# Nanobody mutants against an Acinetobacter DUF1311 domain-containing protein

Target, the DUF1311 domain-containing protein from Acinetobacter: MKKLMVTSSLLILGLQAAYADSKVSNQYTICMNKAGNTATMVQCLSNETARQDARLNKAYNGLISKQSKTRKQELQTAQRLWIKYRDANCKFYLDPNGGTIAQVKSANCVMNETLKRANELENLASL

Starting nanobody, numbered sequentially along the chain: QGQLVESGGGLVQPGGSLRLSCADAGDTDGSRNRAWYRQAPGKERELVARIYSMILATYADFVKGRFTISRDNAKSTLYLQMNSLKPEDTAMYYCARSPLGGLELAYWGQGTRVTVSA

Predicted structure:
Amino acid sequence: MKKLMVTSSLLILGLQAAYADSKVSNQYTICMNKAGNTATMVQCLSNETARQDARLNKAYNGLISKQSKTRKQELQTAQRLWIKYRDANCKFYLDPNGGTIAQVKSANCVMNETLKRANELENLASL
Amino acid sequence: QGQLVESGGGLVQPGGSLRLSCADAGDTDGSRNRAWYRQAPGKERELVARIYSMILATYADFVKGRFTISRDNAKSTLYLQMNSLKPEDTAMYYCARSPLGGLELAYWGQGTRVTVSA
Repeated sequence: MKKLMVTSSLLILGLQAAYADSKVSNQYTICMNKAGNTATMVQCLSNETARQDARLNKAYNGLISKQSKTRKQELQTAQRLWIKYRDANCKFYLDPNGGTIAQVKSANCVMNETLKRANELENLASL
Repeated sequence: QGQLVESGGGLVQPGGSLRLSCADAGDTDGSRNRAWYRQAPGKERELVARIYSMILATYADFVKGRFTISRDNAKSTLYLQMNSLKPEDTAMYYCARSPLGGLELAYWGQGTRVTVSA
């Protein structure tokens, strides 16, 4: 038994490895396993970013549709700042002296930030 | 008056190139989720390309490496470089601004016509 798993909703659905695997799509995992160079890795990350952004947009639209005018404005402000933060933060990963791996690091940053924000908005929408 | 202005369309022979531009004077909040769509006569509007950052973009399968989406943030302008054009690429081309938060279309311009014919 995962001891105290009743104290964590993450354990109710099964093993921790299964939950971690569901954060990114199966298509992404397959793509990265086949990737033979940084250009193909960036393409895998681009496609997964599109999938995670779709999750984000669905959660955002569901959440914002439930809010009063003032709360809609607060959420819009937060989301605008988050977009600017993500882009600036992940651009920093694009080290001009880092070769093509810097592109992978920057793309990975964008994908992960988008995934985390989608998770956060889904949690907020469930409240 | 439209907030998105597409330009750069025209008549071109197969194998030719065109560069489409989309000026977005209303992009004051720095949205990064922009796209090009196209609509051929009698067909539904379809995604051509979407851009997420300076290096992250996705393309429809029919593009097959022939088109490149890019953005000049200083000019608030989105581009679509179209090479190796085929008659099947004949359509009205629209740029689209995703709503805040994601990829879904909320706004687009009047379009620019691309005609590829022998």

All structures are predictions, and the changes in binding are computed from them rather than measured.

## CDR2 and the loops around target Asp53

The first mutant is Y52P+P99H. Binder Tyr52, in CDR2, rests against target Thr49, Ala50 and Asp53, while Pro99, in CDR3, has no stable partner. The calculation strongly disfavors the pair, and the starting sequence remains the baseline. No reliable binding pose emerges. Losing the aromatic ring or constraining the backbone with proline could be responsible, although His99 may contribute.

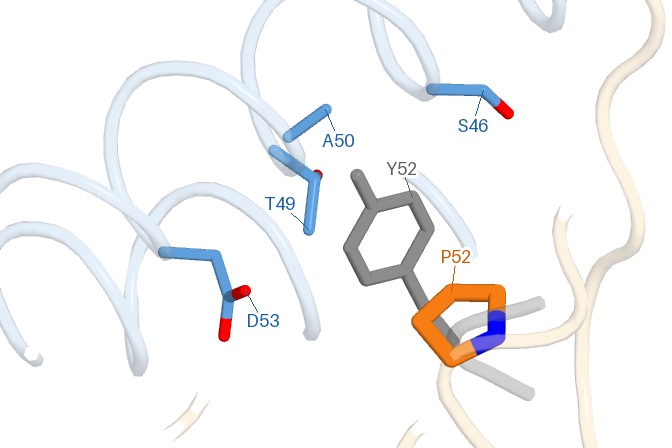
Y52P beside target Ser46, Thr49, Ala50 and Asp53, with the old side chain gray, the new one orange and target residues blue. Dashes in these pictures mark polar contacts in a single prediction; the discussion ignores those that don't recur across predictions.

N33Y+E104N changes CDR1 Asn33, which grazes target Asp53 and Arg86, and CDR3 Glu104, which lies against target Asn57. Predicted binding is essentially unchanged, and the baseline stays. Tyr33 hydrogen-bonds to both Asp53 and Arg86, but position 104 disengages and binder Leu103 leaves Asp53, so gains and losses may cancel.

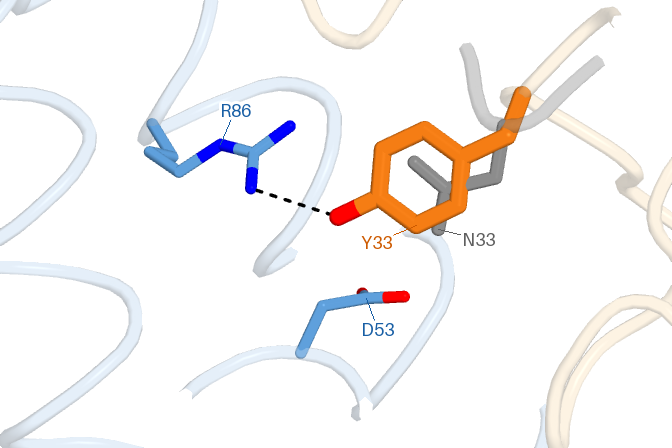
N33Y with target Asp53 and Arg86.

P99D+G101V+L103G alters the unengaged Pro99, Gly101, which skims target Asp53, Gln79 and Ile83, and Leu103, which contacts Asp53. This mutant ranks higher and becomes the baseline. Asp99 forms a salt bridge with target Arg80, and Val101 meets Ile83. Elsewhere, binder Leu100 leaves target Gln76, and binder Arg34 pairs with target Asp87 while nearing the like-charged Arg86. The new charge pairs and nonpolar contact plausibly help, but no single mutation can be credited.

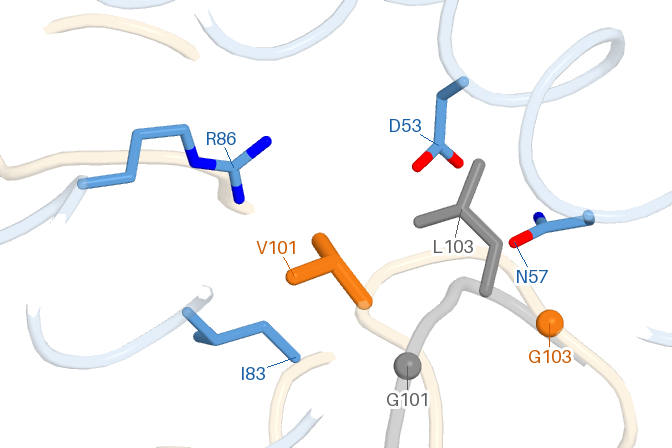
G101V and L103G with target Asp53, Asn57, Ile83 and Arg86, the old binder superposed on the new pose.

In S53M+V101Y, binder Ser53 starts at the edge of target Val110, and Val101 against target Ile83. The mutations are predicted to impair binding severely and are dropped. The complex cannot be modelled with confidence, perhaps because one or both larger side chains lack room.

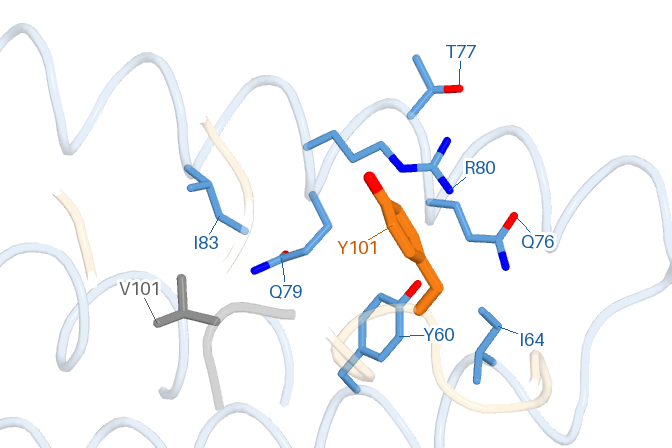
V101Y superposed on the earlier pose, with target Tyr60, Gln76, Gln79, Arg80 and Ile83.

R34Y+L56F replaces Arg34, close to target Arg86 and Asp87, and binder Leu56, nestled among target Ser46, Thr49, Ala107 and Val110. It ranks far below the baseline. With no dependable pose, the cause is uncertain: phenylalanine may fit the leucine's site poorly, and tyrosine cannot supply the salt bridge to Asp87.

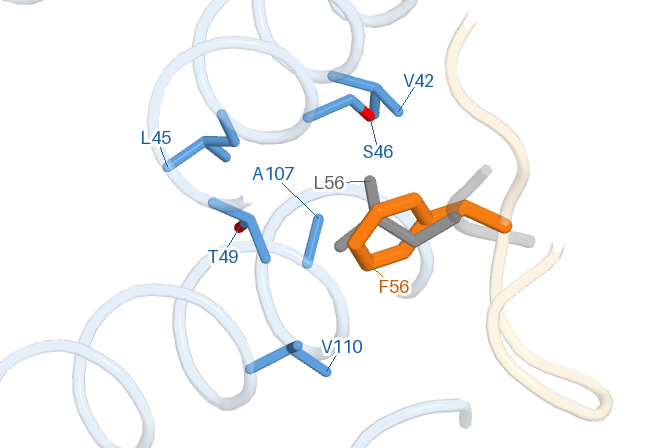
L56F among target Val42, Leu45, Ser46, Thr49, Ala107 and Val110.

## CDR3 near target Asn57 and Tyr60

I55V+L100E+G103F changes Ile55, which contacts target Gln103, Leu100, which leans on target Asn57 and Tyr60, and Gly103, which brushes Asn57. The combination is heavily disfavored by the calculation. It yields no trustworthy pose, so the effects of a shorter side chain, a new charge and added bulk cannot be separated.

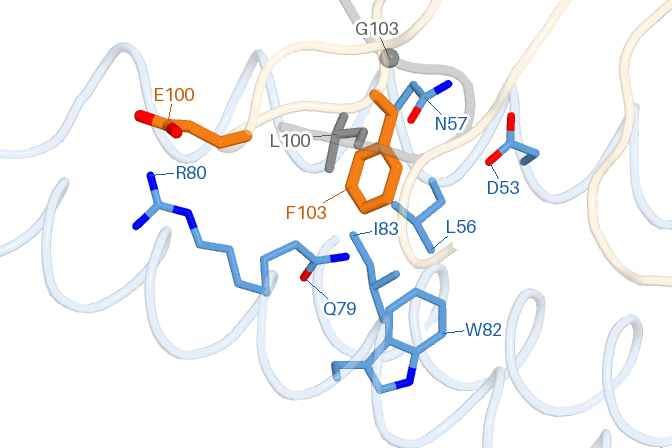
G103F and L100E with target Asp53, Leu56, Asn57, Gln79, Arg80, Trp82 and Ile83.

L100M changes only the leucine lying against target Asn57 and Tyr60. The mutant ranks lower, and leucine stays. Met100 keeps Tyr60 but loses Asn57, suggesting that leucine's shape suits this pose better than a more flexible, unbranched chain.

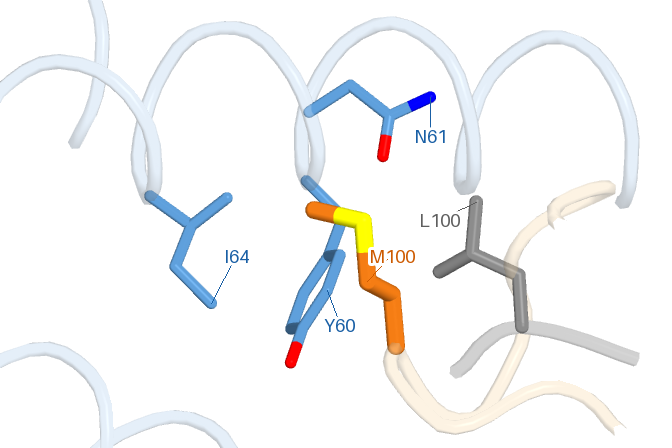
L100M with target Tyr60, Asn61 and Ile64, the old binder superposed on the new pose.

R50L+D99Y+L100A replaces the same leucine, together with Arg50, marginally in contact with target Asp53, and Asp99, the partner of target Arg80. The calculation disfavors the set. Leu50 remains peripheral, Tyr99 gives up the salt bridge, and both Tyr99 and Ala100 only graze the target. The lost charge pair and reduced packing are likely causes.

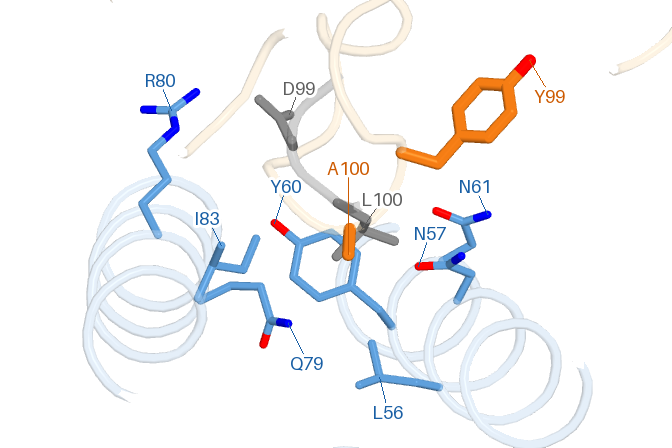
L100A and D99Y with target Asn57, Tyr60, Gln79, Arg80 and Ile83.

## CDR1 and CDR3 along the helix bearing target Arg80

R32G removes a CDR1 arginine that sits near another positive residue, target Arg80. It is predicted to improve binding greatly and is carried forward. The Gly32 backbone hydrogen-bonds to target Asp87. Binder Ser31 now rests on Asp87, binder Ser53 hydrogen-bonds to it, and binder Asn33 bonds to target Arg86, while binder Arg34 leaves both. Glycine probably relieves repulsion and lets the loop settle against the helix.

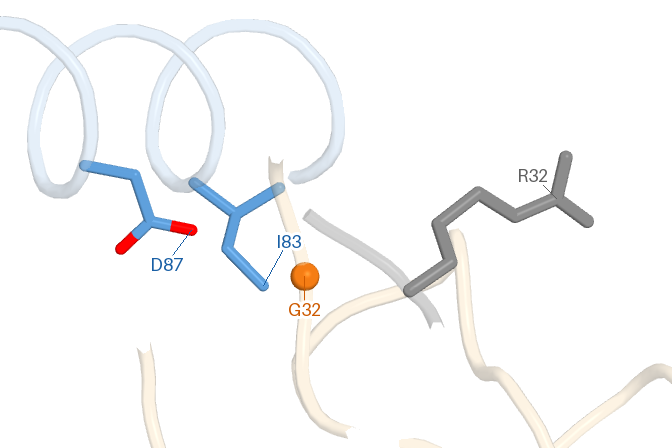
R32G with target Ile83 and Asp87, the old binder superposed on the new pose.

L100E+V101G acts on Leu100, now against target Arg80, and Val101, now against target Leu56, Trp82 and Ile83. The mutant ranks about level with the baseline and is not adopted. Glu100 forms a salt bridge with Arg80 and hydrogen-bonds to target Tyr60, Gln76 and, through the backbone, Gln79. Gly101 makes only glancing contacts, so lost packing may offset the polar gains.

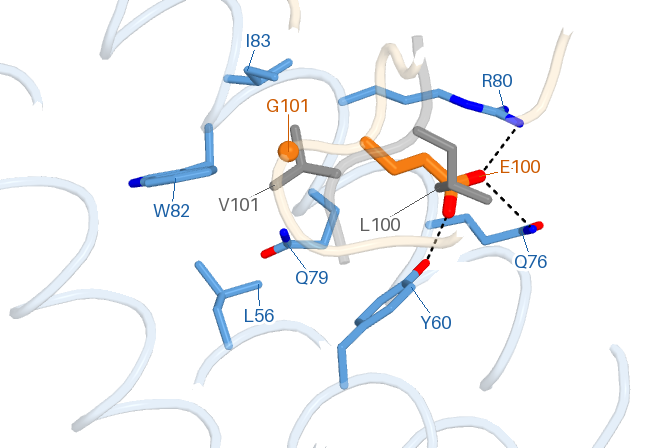
L100E and V101G with target Leu56, Tyr60, Gln76, Gln79, Arg80, Trp82 and Ile83.

## CDR2 and its neighbors near target Ser46, Asp87 and Val110

L56Y+L100S substitutes two binder leucines, Leu56 on target Ser46, Thr49, Ala107 and Val110, and Leu100 on target Arg80. A large impairment of binding is predicted. Tyr56 trades Ser46 and Thr49 for target Val42 and Ser106, hydrogen-bonding to the latter, while Ser100 scarcely reaches the target. Binder Ser53, Ile55 and Ala57 also lose contacts, so the ring may displace CDR2, compounding the loss at position 100.

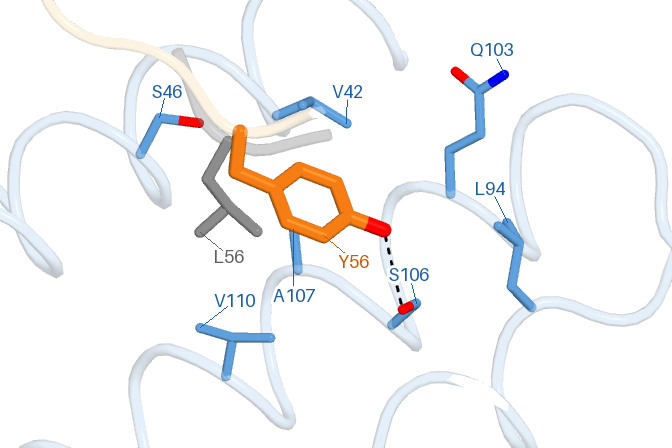
L56Y with target Val42, Ser46, Leu94, Gln103, Ser106, Ala107 and Val110.

In S31A+T58F+G102Q, Ser31 initially touches target Lys84 and Asp87, Thr58 touches target Ser46, and the Gly102 backbone bonds to target Asn57. This mutant ranks much lower. Ala31 keeps only Lys84, Phe58 shifts to target Asn47 and Ala50, and Gln102 loses the backbone bond. Binder Asp99 gains packing against target Arg80, but binder Ser53 leaves target Val110. The bulkier residues may disturb a close fit.

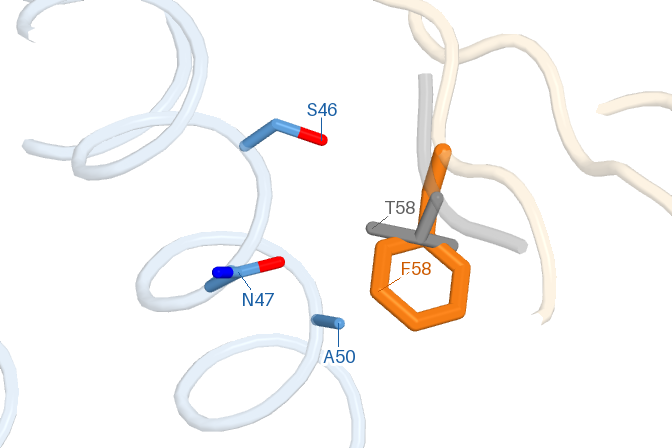
T58F with target Ser46, Asn47 and Ala50.

S31D+S53H changes Ser31, beside target Lys84 and Asp87, and Ser53, which hydrogen-bonds to Asp87 and contacts target Val110. The pair is disfavored by the calculation. Asp31 gains a salt bridge with Lys84, His53 bonds to the backbone of Asp87, and binder Leu100 slips off target Arg80. Accommodating histidine, or placing an acid beside Asp87, may cost more than the bridge returns.

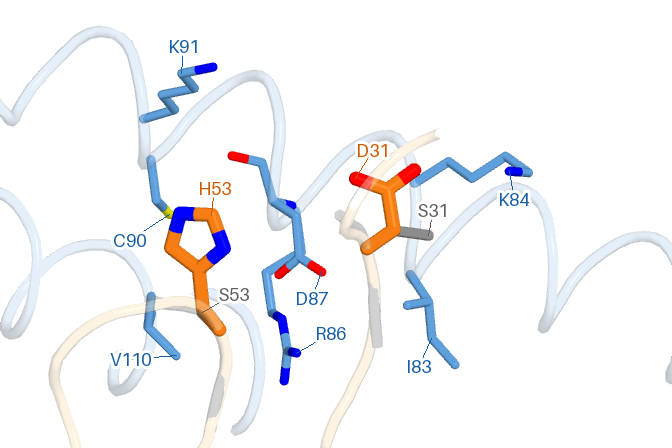
S53H and S31D with target Lys84, Arg86, Asp87 and Val110.

S53N alone alters the serine between target Asp87 and Val110. It is predicted to impair binding, leaving the baseline unchanged. Asn53 retains Val110 but loses the hydrogen bond, and binder Ile55 parts from target Leu94. A site suited to a small hydroxyl side chain would explain this, and would also fit the methionine and histidine mutants.

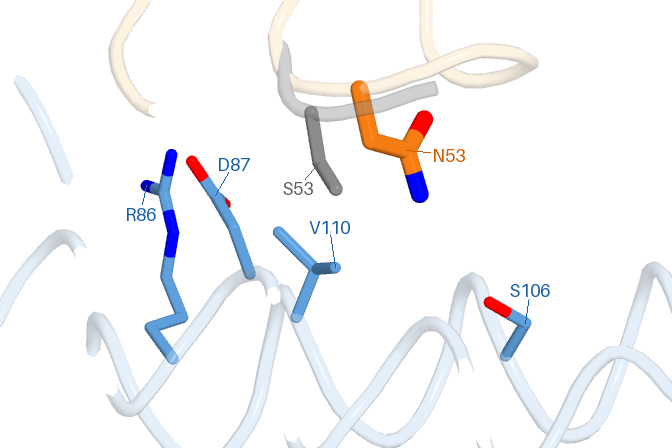
S53N with target Arg86, Asp87, Ser106 and Val110.

## CDR3 between target Asp53 and Ile83

V101S+L105E replaces Val101, against target Leu56, Trp82 and Ile83, and Leu105, which has no persistent target contact. The calculation favors this mutant, and both mutations enter the baseline. Ser101 still touches target Leu56 and adds a hydrogen bond to target Asp53, while Glu105 remains unengaged. The new bond is a plausible reason, though an indirect effect of Glu105 cannot be excluded.

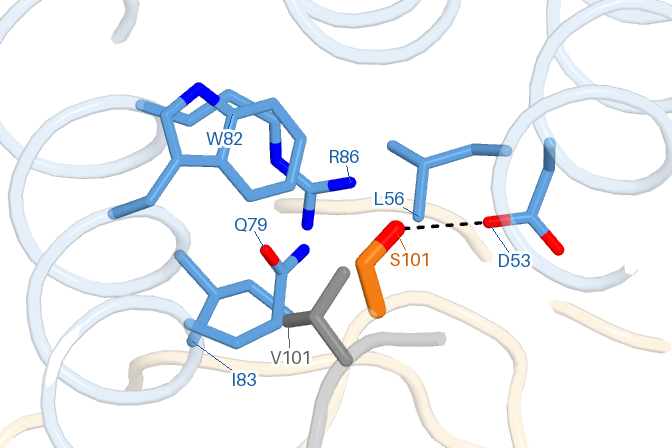
V101S with target Asp53, Leu56, Gln79, Trp82, Ile83 and Arg86.

S31D+L100I+S101P changes Ser31, on target Lys84 and Asp87, Leu100, on target Tyr60, Gln79 and Arg80, and Ser101, bonded to target Asp53. It ranks far lower. Asp31 again pairs with Lys84, and binder Asn33 gains a bond to Asp53, but Ile100 shifts to Gln79 and Ile83 of the target, and Pro101 to Tyr60 and Gln79. Proline cannot donate serine's hydrogen bond and may reshape the loop, although the other mutations could share the cost.

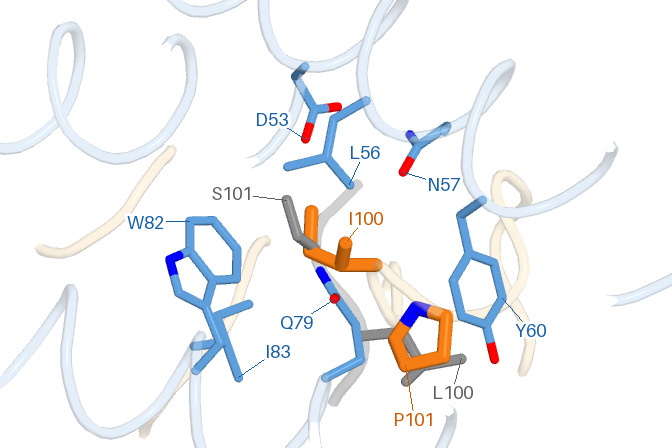
L100I and S101P with target Asp53, Leu56, Tyr60, Gln79 and Ile83.

G102A adds a methyl group to the glycine whose backbone bonds to target Asn57. The calculation is about neutral on the change, and glycine is retained. The Ala102 backbone bonds to target Asp53 instead, while binder Ser101 picks up Asn57, apparently an even exchange.

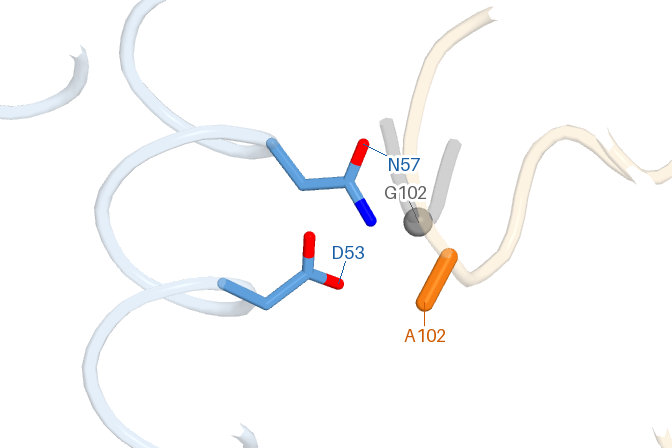
G102A with target Asp53 and Asn57.

## The whole interface

The best design carries R32G+P99D+G101S+L103G+L105E. It ranks far higher than the starting nanobody, and its interface is predicted with confidence.

Final sequence: QGQLVESGGGLVQPGGSLRLSCADAGDTDGSGNRAWYRQAPGKERELVARIYSMILATYADFVKGRFTISRDNAKSTLYLQMNSLKPEDTAMYYCARSDLSGGEEAYWGQGTRVTVSA

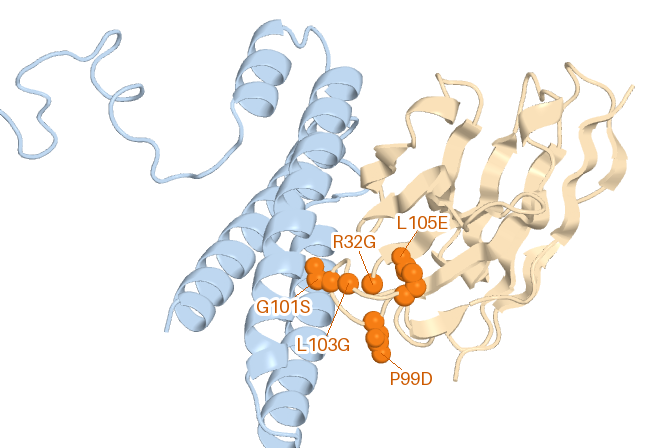
The final complex, with the target pale blue, the binder pale orange and side chains that differ from the start as orange spheres.

In CDR1, the predictions favor glycine over arginine at position 32, with its backbone against target Asp87. Around it, binder Asp29 and Ser31 meet target Lys84, and Asn33 bonds to target Arg86. In CDR2, the favored design has aromatic Tyr52 over target Thr49, Ala50 and Asp53, small polar Ser53 at Asp87, aliphatic Ile55 and Leu56 toward target Leu94, Ala107 and Val110, and Ala57 and Thr58 at target Ser46.

In CDR3, the predictions favor an acid at 99 facing target Arg80, leucine at 100, a small hydrogen-bond donor at 101 facing target Asp53, and small residues at 102 and 103, whose backbones reach target Asn57. Alanine at 102 is tolerated, as is glutamate at 100 when paired with Gly101.

The clearest choices to avoid are binder Arg32, Asn53 and Met100, each isolated by a single mutation. Aromatics at 56, 58 or 101, proline at 52 or 101, and aspartate at 31 occur only in disfavored combinations, so their individual costs are less certain. Overall, the predictions favor a close approach by compact residues, with polar contacts that leave the CDR2 packing intact.